Scientist: The target is hydrogenase maturation factor HypA from Aquifex aeolicus: MHEFSIVQSLLTLIEDYARENNAKSVTKVVVSIGVLSGVEPHLLEMAFNTFKEGTVAEKAELIMEIEKLKIKCMDCGKESEKEELNMLCPGCGSLNTQIISGQDMFLKSLELEVD

The starting antibody Fv, numbered sequentially along each chain, is: VH: EVQLVQSGAEVKKPGSSVKVSCKASGGSFSYYTISWVRQAPGQGLEWMGGIFFIYGTINYAQKFQGRVTITADESTSTAYMELSSLRSEDTAVYYCARYSPLTPTEPPSWGQGTLVTVSS VL: NFMLTQPHSVSESPGKTVTISCTRSSGNIDLNYVYWYQQRPGSAPTTVIYRNNKRPSGVPDRFSGSIDSSSNSASLTISGLKTEDEADYYCQSEDSSLQVWVFGGGTKLTVL

Backbone model:
């Protein structure tokens, strides 16, 4: 993953939203980062703080919400938060499981200053 | 609301090249993935390649490697697919499609298609 | 690379329910999203299901998507079948690590 490229795309998206809402500035950026997304949070934060200079988000606080791996077992019905990044149901040992969360990286919300 | 508008139909001779354009009306291209997909008459959808702006990469299906070139002009929000060394089997409708992993509530959208006819 | 296998055709009567399968040949279907596209004759594809089970605005709630991890497959289910649902349906998945798309071969739905 290229966190620098991701941040450049993220900042363009933020600028488009700010423009669409006639925002003077962006004060907070909330991103969701799944543990299976391949995005390294510390690298993303460093890239964001580097590239936000001179943009509408120059003074924005970046909030990174880490989305843990959660699975639903289709055999026993248990929903589980996983510490190990595998698809094994901790309740019954089944591999017949589906991901509920943890695979995405996305812009969750913005706080805008509008005058 | 995004509209993908593709260039018009083309008739080409074998051995030539074609360049199809795909323009997004409104908004930026640079947080999207743009894929190129073709469909020969009576056939299914076939992925040719895509430009993955969020990752800064371009990838091609193995079948088209060496004949297809995908480019973009961010200033005009236009993507291009060029297919070289055309043969009669390349007669198809060519589509662009886009989505963004950064906006997970936005479904993929499709251009209207561009018919390319390769005939001697 | 993997393949997505769909039945060539399915048919069912108006008002009934049809299910179109999409089986992934290798790798875990749960690790990449599945998309479903509808294509009427002479038209571009349109998205009817994205990210396994989400419906775009304007798609009737009689369209649903699901994943069956044990068979490594996805399904598109259309309940309350209408004659306007007669179309070709394609599944698609991405291998995000290789950044490639794979389409199923397509399924012709006939409403009799």
């Amino acid at each position: 993953m290229h966190e620098f490229s991701i941040v450049q795309s993220l900042l363009t998206l933020i600028e488009d939203y700010a423009r669409e809402n006639n925002a003077k500035s962006v004060t907070k950026v909330v991103v969701s980062i799944g543990v299976l997304s391949g995005v390294e949070p510390h690298l993303l934060e460093m890239a964001f703080n580097t590239f936000k200079e001179g943009t509408v988000a120059e003074k924005a606080e970046l909030i990174m919400e880490i989305e843990k791996l959660k699975i639903k077992c289709m055999d026993c019905g248990k929903e589980s938060e996983k510490e190990e990044l595998n698809m094994l149901c901790p309740g019954c040992g089944s591999l017949n499981t589906q991901i509920i969360s943890g695979q995405d990286m996305f812009l969750k919300s913005l706080e805008l200053e509008v005058d | 609301e995004v509209q993908l508008v593709q260039s018009g139909a083309e008739v080409k001779k074998p051995g030539s090249s074609v360049k199809v354009s795909c323009k997004a009306s409104g908004g930026s291209f640079s947080y999207y993935t743009i894929s190129w997909v073709r469909q020969a008459p009576g056939q299914g959808l076939e992925w040719m390649g895509g430009i993955f702006f969020i990752y800064g990469t371009i990838n091609y299906a193995q079948k088209f490697q060496g004949r297809v070139t995908i480019t973009a002009d961010e200033s005009t929000s236009t993507a291009y697919m060029e297919l070289s060394s055309l043969r009669s089997e390349d007669t198809a409708v060519y589509y662009c499609a886009r989505y963004s992993p950064l906006t997970p509530t936005e479904p993929p959208s499709w251009g209207q298609g561009t018919l390319v006819t390769v005939s001697s | 690379n993997f393949m997505l296998t769909q039945p060539h055709s399915v048919s069912e009567s108006p008002g009934k329910t049809v299910t179109i399968s999409c089986t992934r040949s290798s790798g875990n279907i749960d690790l990449n999203y599945v998309y479903w596209y509808q294509q009427r004759p002479g038209s571009a594809p349109t998205t009817v299901i994205y990210r396994n089970n989400k419906r775009p605005s304007g798609v009737p709630d009689r369209f649903s998507g699901s994943i069956d991890s044990s068979s490594n497959s996805a399904s598109l289910t259309i309940s309350g079948l209408k004659t306007e649902d007669e179309a070709d349906y394609y599944c698609q998945s991405e291998d995000s690590s290789l950044q490639v798309w794979v389409f199923g071969g397509g399924t012709k739905l006939t409403v009799l």

Where do they meet?

Colleague: The heavy chain lies along a target helix, from Ser5 to Asp16, and reaches strand residues Met105 to Leu107. The light chain meets target Gln98 and Asp104. All structures and outcomes here are computed predictions, not assay results. Each step modifies the template, the best design so far.

Scientist: Heavy-chain Phe53Gln, Tyr55Val and Pro104Val come first. Phe53's backbone hydrogen-bonds to target Ser5, Tyr55 grazes target His2 and Ser5, and Pro104 rests against target Phe106. Is this worth pursuing?

Colleague: No, predicted binding is far worse. No reliable pose emerges, so no single change can be blamed.

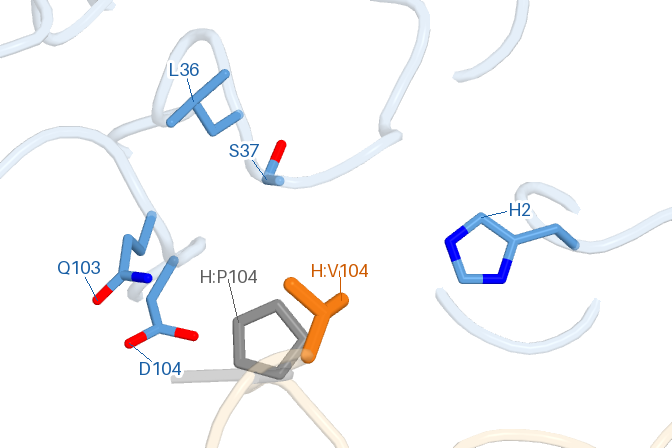
Heavy-chain Pro104Val is overlaid near target His2 and Asp104, with the old side chain gray, the new orange and target residues blue. Here and below, any dashes link polar atoms that lie close in one sampled model; a bond that most other predictions lack is treated as absent in the text.

Scientist: Heavy-chain Tyr31 covers target Ser9, Thr12 and Leu13 and hydrogen-bonds to Asp16. Heavy-chain Ile54 touches target Ile6 and Ser9, its backbone bonding to Ser5 and Ile6. Suppose Tyr31Phe and Ile54Thr are introduced?

Colleague: Binding would probably weaken greatly. The pose is uncertain; losing tyrosine's hydroxyl or adding polarity at 54 could matter.

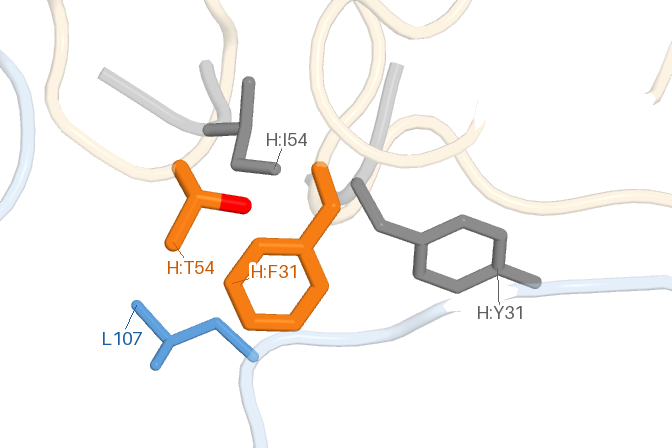
Heavy-chain Tyr31Phe and Ile54Thr are overlaid, with target Leu107.

Scientist: Would you keep or drop heavy-chain Thr103Val with light-chain Asp30Gln and Leu31Ser? Thr103 contacts target Leu13; the other two skim the target around Ile99 and Gln103.

Colleague: Keep them as the template; predicted binding improves. Val103 retains its contact and Ser31 stays peripheral. Gln30 meets target Gln98 and hydrogen-bonds to the backbone of Thr97 and Ile99. Its longer, neutral side chain may help, though its effect isn't isolated.

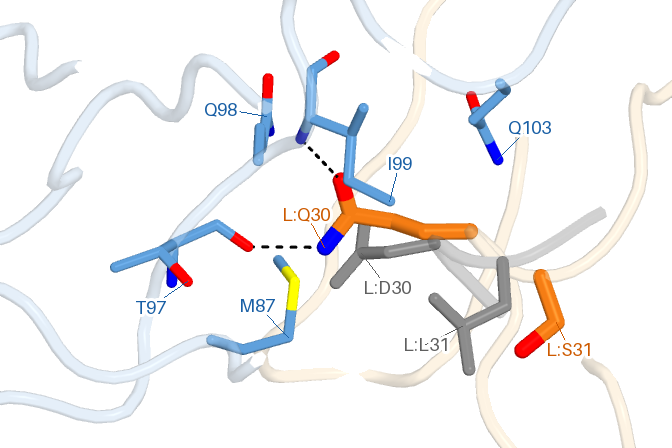
Light-chain Asp30Gln and Leu31Ser appear with target Thr97, Ile99 and Gln103.

Scientist: Next are heavy-chain Ile54Val, beside target Ser5 and Ile6, and light-chain Leu98Ile, where leucine has no stable contact. Is this predicted to bind better?

Colleague: Yes, slightly, and it becomes the template. Val54 keeps both backbone bonds and nestles against target Ile6, perhaps fitting more easily. Light-chain Ile98 remains unengaged.

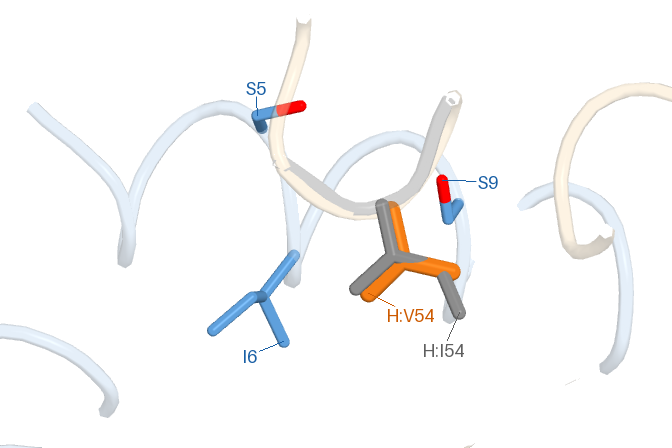
Heavy-chain Ile54Val appears with target Ser5, Ile6 and Ser9.

Scientist: Heavy-chain Gly27 brushes target Asp16, and light-chain Arg51 forms a salt bridge with target Asp104. Do Gly27Lys and Arg51Val tighten or loosen binding?

Colleague: They are expected to loosen it greatly, leaving no dependable pose. Valine cannot pair with a negative charge, a plausible cause.

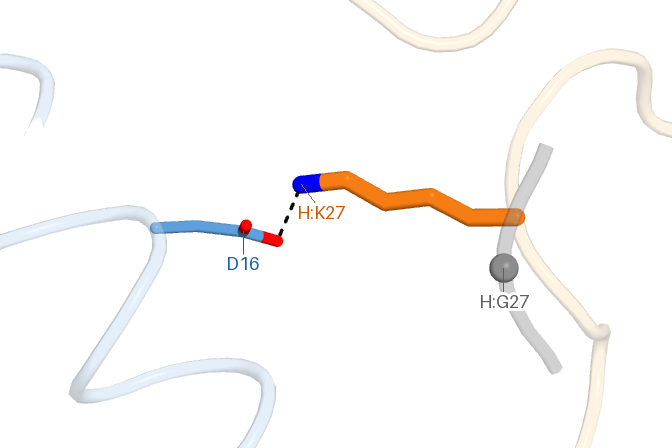
Heavy-chain Gly27Lys is overlaid, with target Asp16.

Scientist: Rank heavy-chain Tyr31Thr plus Val103Trp against the template, where both positions touch target Leu13.

Colleague: The template is predicted far stronger. The variant's placement is unclear; threonine may cover too little helix, or tryptophan may crowd it.

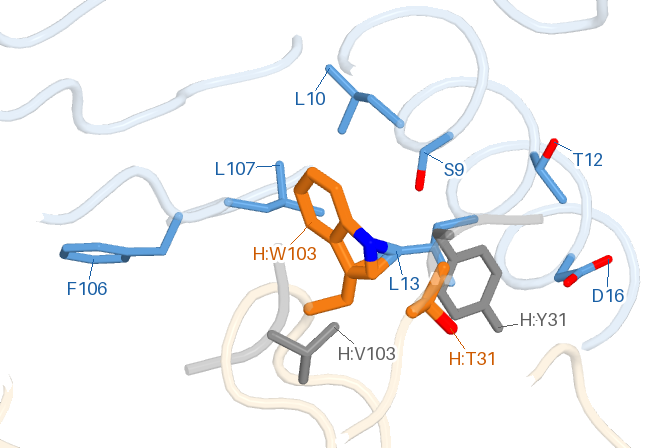
Heavy-chain Tyr31Thr and Val103Trp appear with target Leu13, Asp16 and Phe106.

Scientist: Are light-chain Gln30Phe and Arg51Asn worth pursuing? Gln30 bonds to the target's strand backbone, and Arg51 pairs with target Asp104.

Colleague: No, modelled binding is far worse. Phe30 lies against target Met87 and Ile99 without those strand bonds, Asn51 holds nothing, and heavy-chain Leu102 loses its backbone bond to target Leu107. The missing salt bridge is again a suspect.

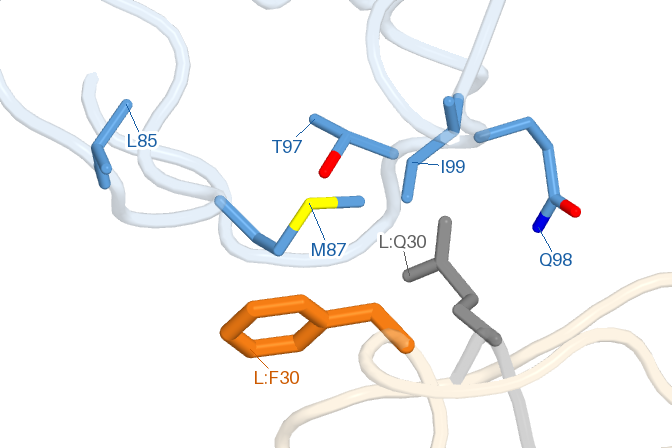
Light-chain Gln30Phe appears with target Met87, Thr97 and Ile99.

Scientist: Suppose heavy-chain Tyr31Phe and light-chain Tyr33Leu go in? These tyrosines hydrogen-bond to target Asp16 and Asp104, respectively.

Colleague: Predicted binding falls sharply, with no trustworthy pose. Neither new side chain can donate a hydrogen bond to aspartate, which may be why.

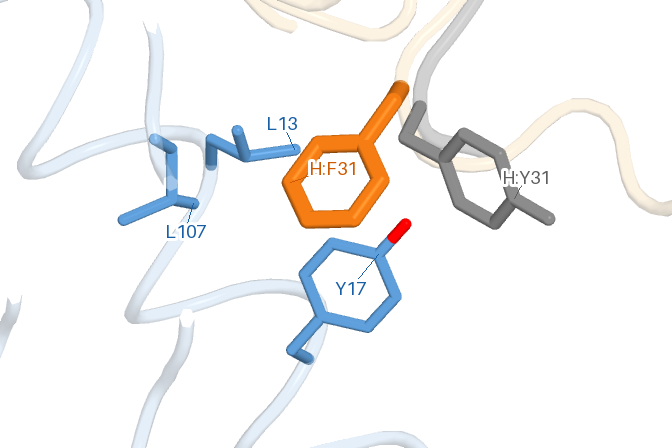
Heavy-chain Tyr31Phe is overlaid, with target Leu13, Tyr17 and Leu107.

Scientist: Keep or drop heavy-chain Val103Tyr and Pro104Tyr, replacing the residues against target Leu13 and Phe106?

Colleague: Drop them; computed binding suffers badly, and the pose is unresolved. Two large rings may not fit, or the loop may need proline's rigidity.

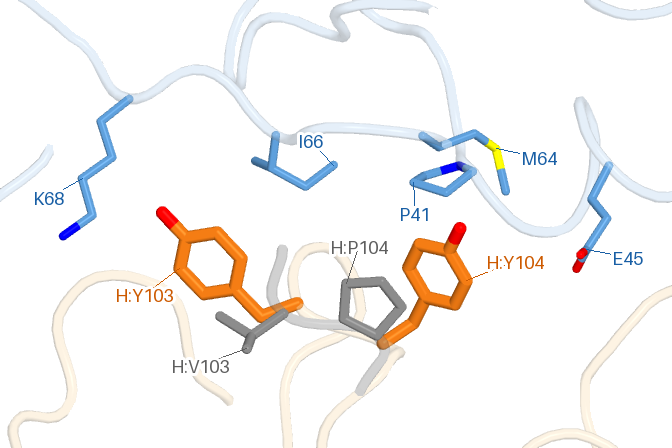
Heavy-chain Val103Tyr and Pro104Tyr are overlaid, with target Pro41, Glu45 and Met64.

Scientist: Heavy-chain Val54Ile restores isoleucine beside target Ile6, while light-chain Gln30Ile replaces the amide bonded to target Thr97 and Ile99. Is that predicted better?

Colleague: No, predicted far worse. Ile54 keeps valine's contacts. Ile30 still touches target Gln98 but loses both side-chain bonds, and light-chain Ser69 releases target Thr97. Since the earlier step at 54 mattered only slightly, branched Ile30 seems the likelier problem.

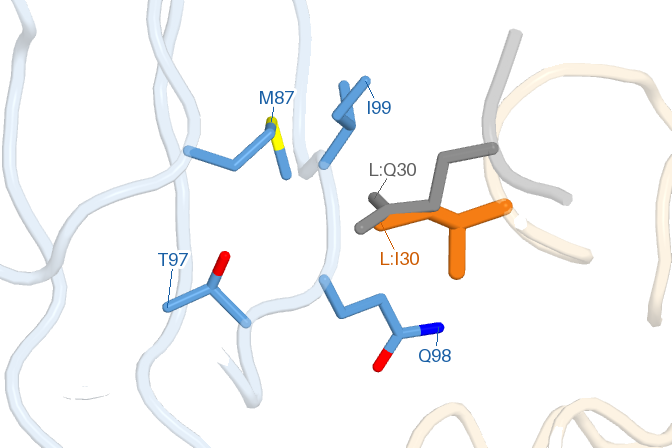
Light-chain Gln30Ile appears with target Thr97, Gln98 and Ile99.

Scientist: Is binding tighter or looser with heavy-chain Tyr31Val and Tyr55His? Tyr31 spans target Ser9 to Asp16; Tyr55 only grazes target His2 and Ser5.

Colleague: Much looser, by prediction. His55 remains marginal. Val31 touches the helix but misses target Asp16, and heavy-chain Val54 loses its backbone bond to target Ile6. Valine is probably too short to replace tyrosine.

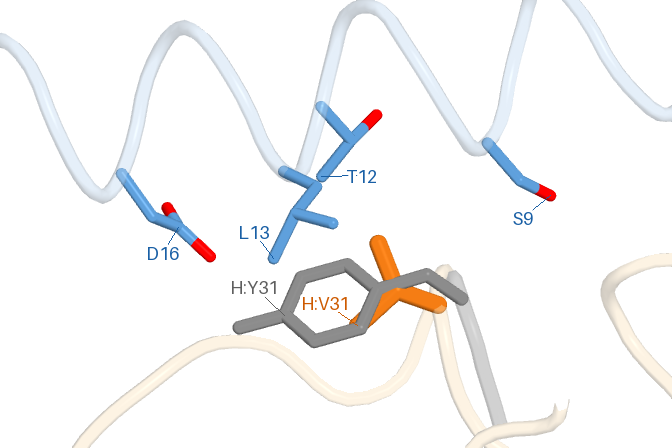
Heavy-chain Tyr31Val appears with target Ser9, Thr12, Leu13 and Asp16.

Scientist: Rank heavy-chain Phe52Trp plus light-chain Gln30Gly against the template. Phe52 has no lasting contact, while Gln30 holds the target strand.

Colleague: They look about equivalent in predicted binding. Trp52 stays unengaged and Gly30 hardly reaches the target, so glutamine's bonds seem dispensable here. New contacts from heavy-chain Tyr55 to target His2 and Ile6 may compensate, or glycine may simply avoid crowding. The template stays.

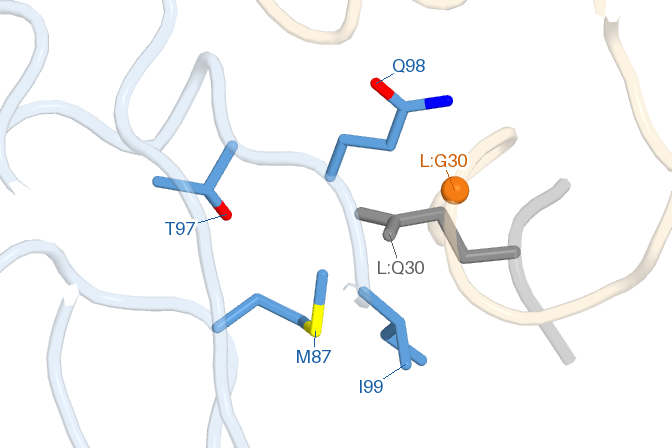
Light-chain Gln30Gly appears with target Met87 and Ile99.

Scientist: Is heavy-chain Pro104Val with light-chain Gln99Ile worth pursuing? The proline sits against target Phe106; the glutamine has no consistent partner.

Colleague: No, expected binding is far worse, without a credible pose. Every step replacing this proline fares badly, suggesting it shapes the loop, though it never changes alone.

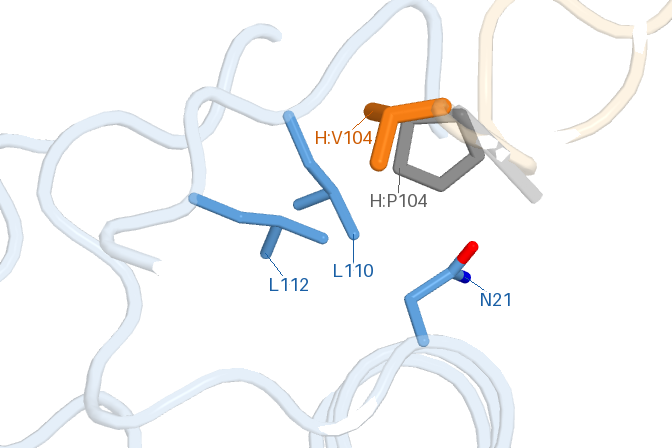
Heavy-chain Pro104Val is overlaid, with target Asn21, Leu110 and Leu112.

Scientist: Suppose heavy-chain Phe29Leu and light-chain Gln99Tyr are introduced, where neither old residue steadily touches the target?

Colleague: Predicted binding improves slightly, making this the template. Leu29 remains unengaged, but Tyr99 leans on target His2 and hydrogen-bonds to it, while heavy-chain Val54 gains contact with target Ser9. Tyrosine's reach may explain the gain.

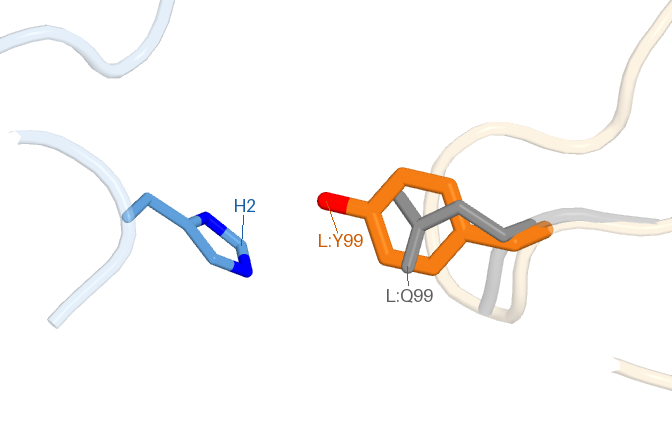
Light-chain Gln99Tyr appears with target His2.

Scientist: Keep or drop heavy-chain Gly56Asn, Pro101Trp and Leu102Ile? Gly56's backbone bonds to target Ser5, and Pro101 brushes target Met105 and Phe106. Leu102 sits among target Ser9, Leu10 and Met105, pairing backbones with Leu107.

Colleague: Drop them; modelled binding suffers severely. No convincing pose remains, but added bulk or altered branching could distort either loop.

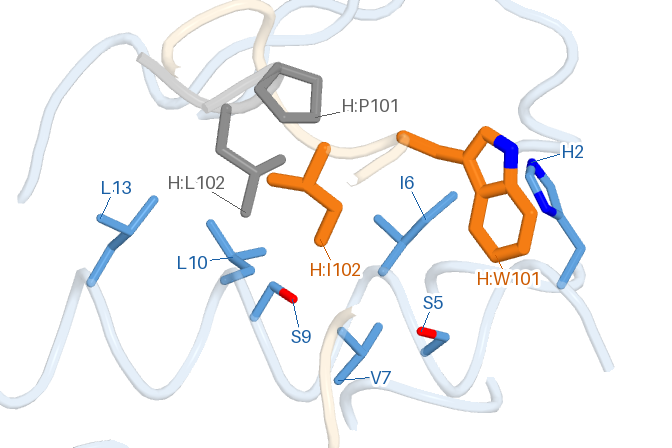
Heavy-chain Leu102Ile and Pro101Trp appear with target Ile6, Ser9 and Leu10.

Scientist: Are heavy-chain Val54Thr and Gly56Ser predicted better? Both old backbones bond to target Ser5, and Val54's also to target Ile6.

Colleague: No, predicted far worse. Thr54 keeps its packing and Ser56's side chain bonds to target Ser5, but those backbone bonds disappear, as does heavy-chain Phe53's. The loop probably shifts out of alignment with the helix.

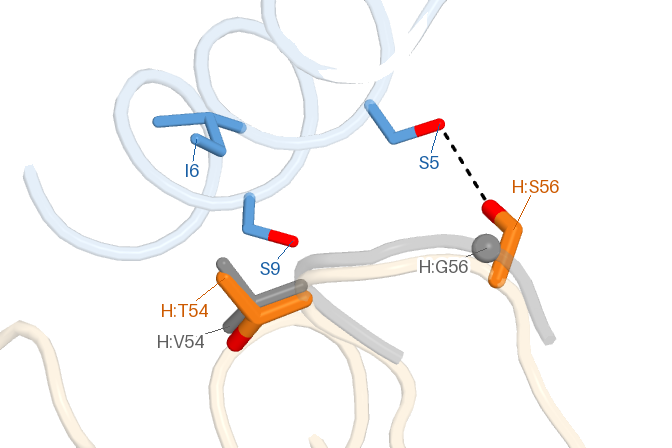
Heavy-chain Val54Thr and Gly56Ser appear with target Ser5, Ile6 and Ser9.

Scientist: Heavy-chain Val54Asn and light-chain Gln30His replace residues holding the target's helix and strand, respectively. Tighter or looser?

Colleague: Predicted much looser. Asn54 trades valine's contacts for a backbone bond to target His2. His30 touches target Met87 and Ile99 but lacks glutamine's strand bonds. Either change could be responsible.

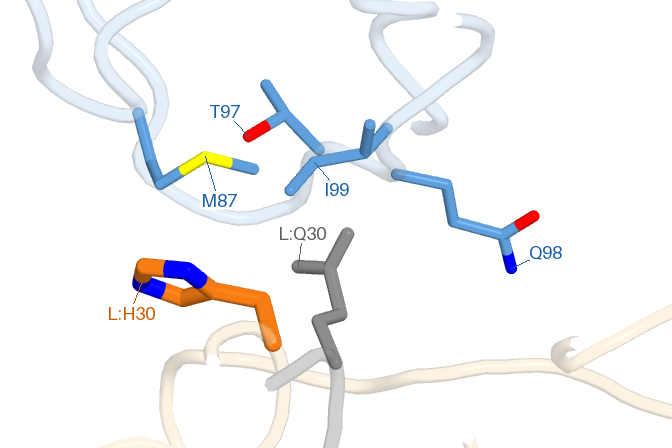
Light-chain Gln30His appears with target Met87, Thr97 and Ile99.

Scientist: Which design ranks highest overall?

Colleague: The one carrying heavy-chain Phe29Leu, Ile54Val and Thr103Val with light-chain Asp30Gln, Leu31Ser, Leu98Ile and Gln99Tyr. It is predicted to bind far better than the start, with moderate confidence in its interface.

Its sequence is: VH: EVQLVQSGAEVKKPGSSVKVSCKASGGSLSYYTISWVRQAPGQGLEWMGGIFFVYGTINYAQKFQGRVTITADESTSTAYMELSSLRSEDTAVYYCARYSPLVPTEPPSWGQGTLVTVSS VL: NFMLTQPHSVSESPGKTVTISCTRSSGNIQSNYVYWYQQRPGSAPTTVIYRNNKRPSGVPDRFSGSIDSSSNSASLTISGLKTEDEADYYCQSEDSSIYVWVFGGGTKLTVL

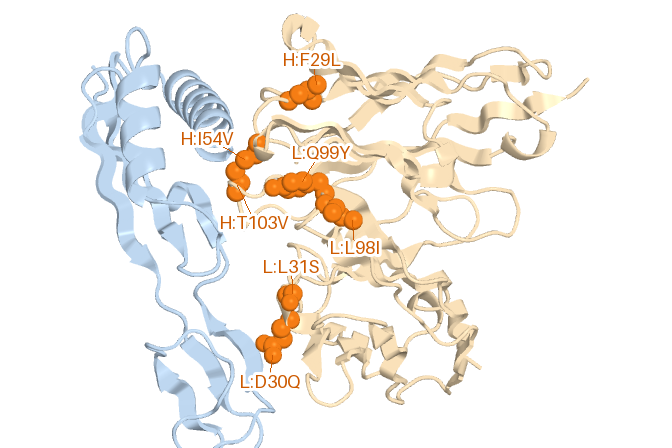
The final complex shows the target pale blue, the binder pale orange and side chains differing from the start as orange spheres.

Scientist: What does this target want from a binder?

Colleague: On the heavy chain, the predictions favor Tyr31 covering the helix and bonding to target Asp16. They also favor nonpolar Val54 with Gly56, in a loop whose backbone engages target Ser5 and Ile6, and the compact hydrophobic run of Leu102, Val103 and Pro104 bridging helix and strand.

On the light chain, they favor donor Tyr33 and positive Arg51 at target Asp104, Tyr99 reaching target His2, and Gln30 along the strand, although glycine is tolerated there in one pairing.

Because changes come in groups, individual preferences remain inferences. The predictions argue against polar residues at heavy-chain 54, large rings at heavy-chain 103, rings or isoleucine at light-chain 30, and losing heavy-chain Pro104 or the tyrosines and arginine that meet the target's two aspartates.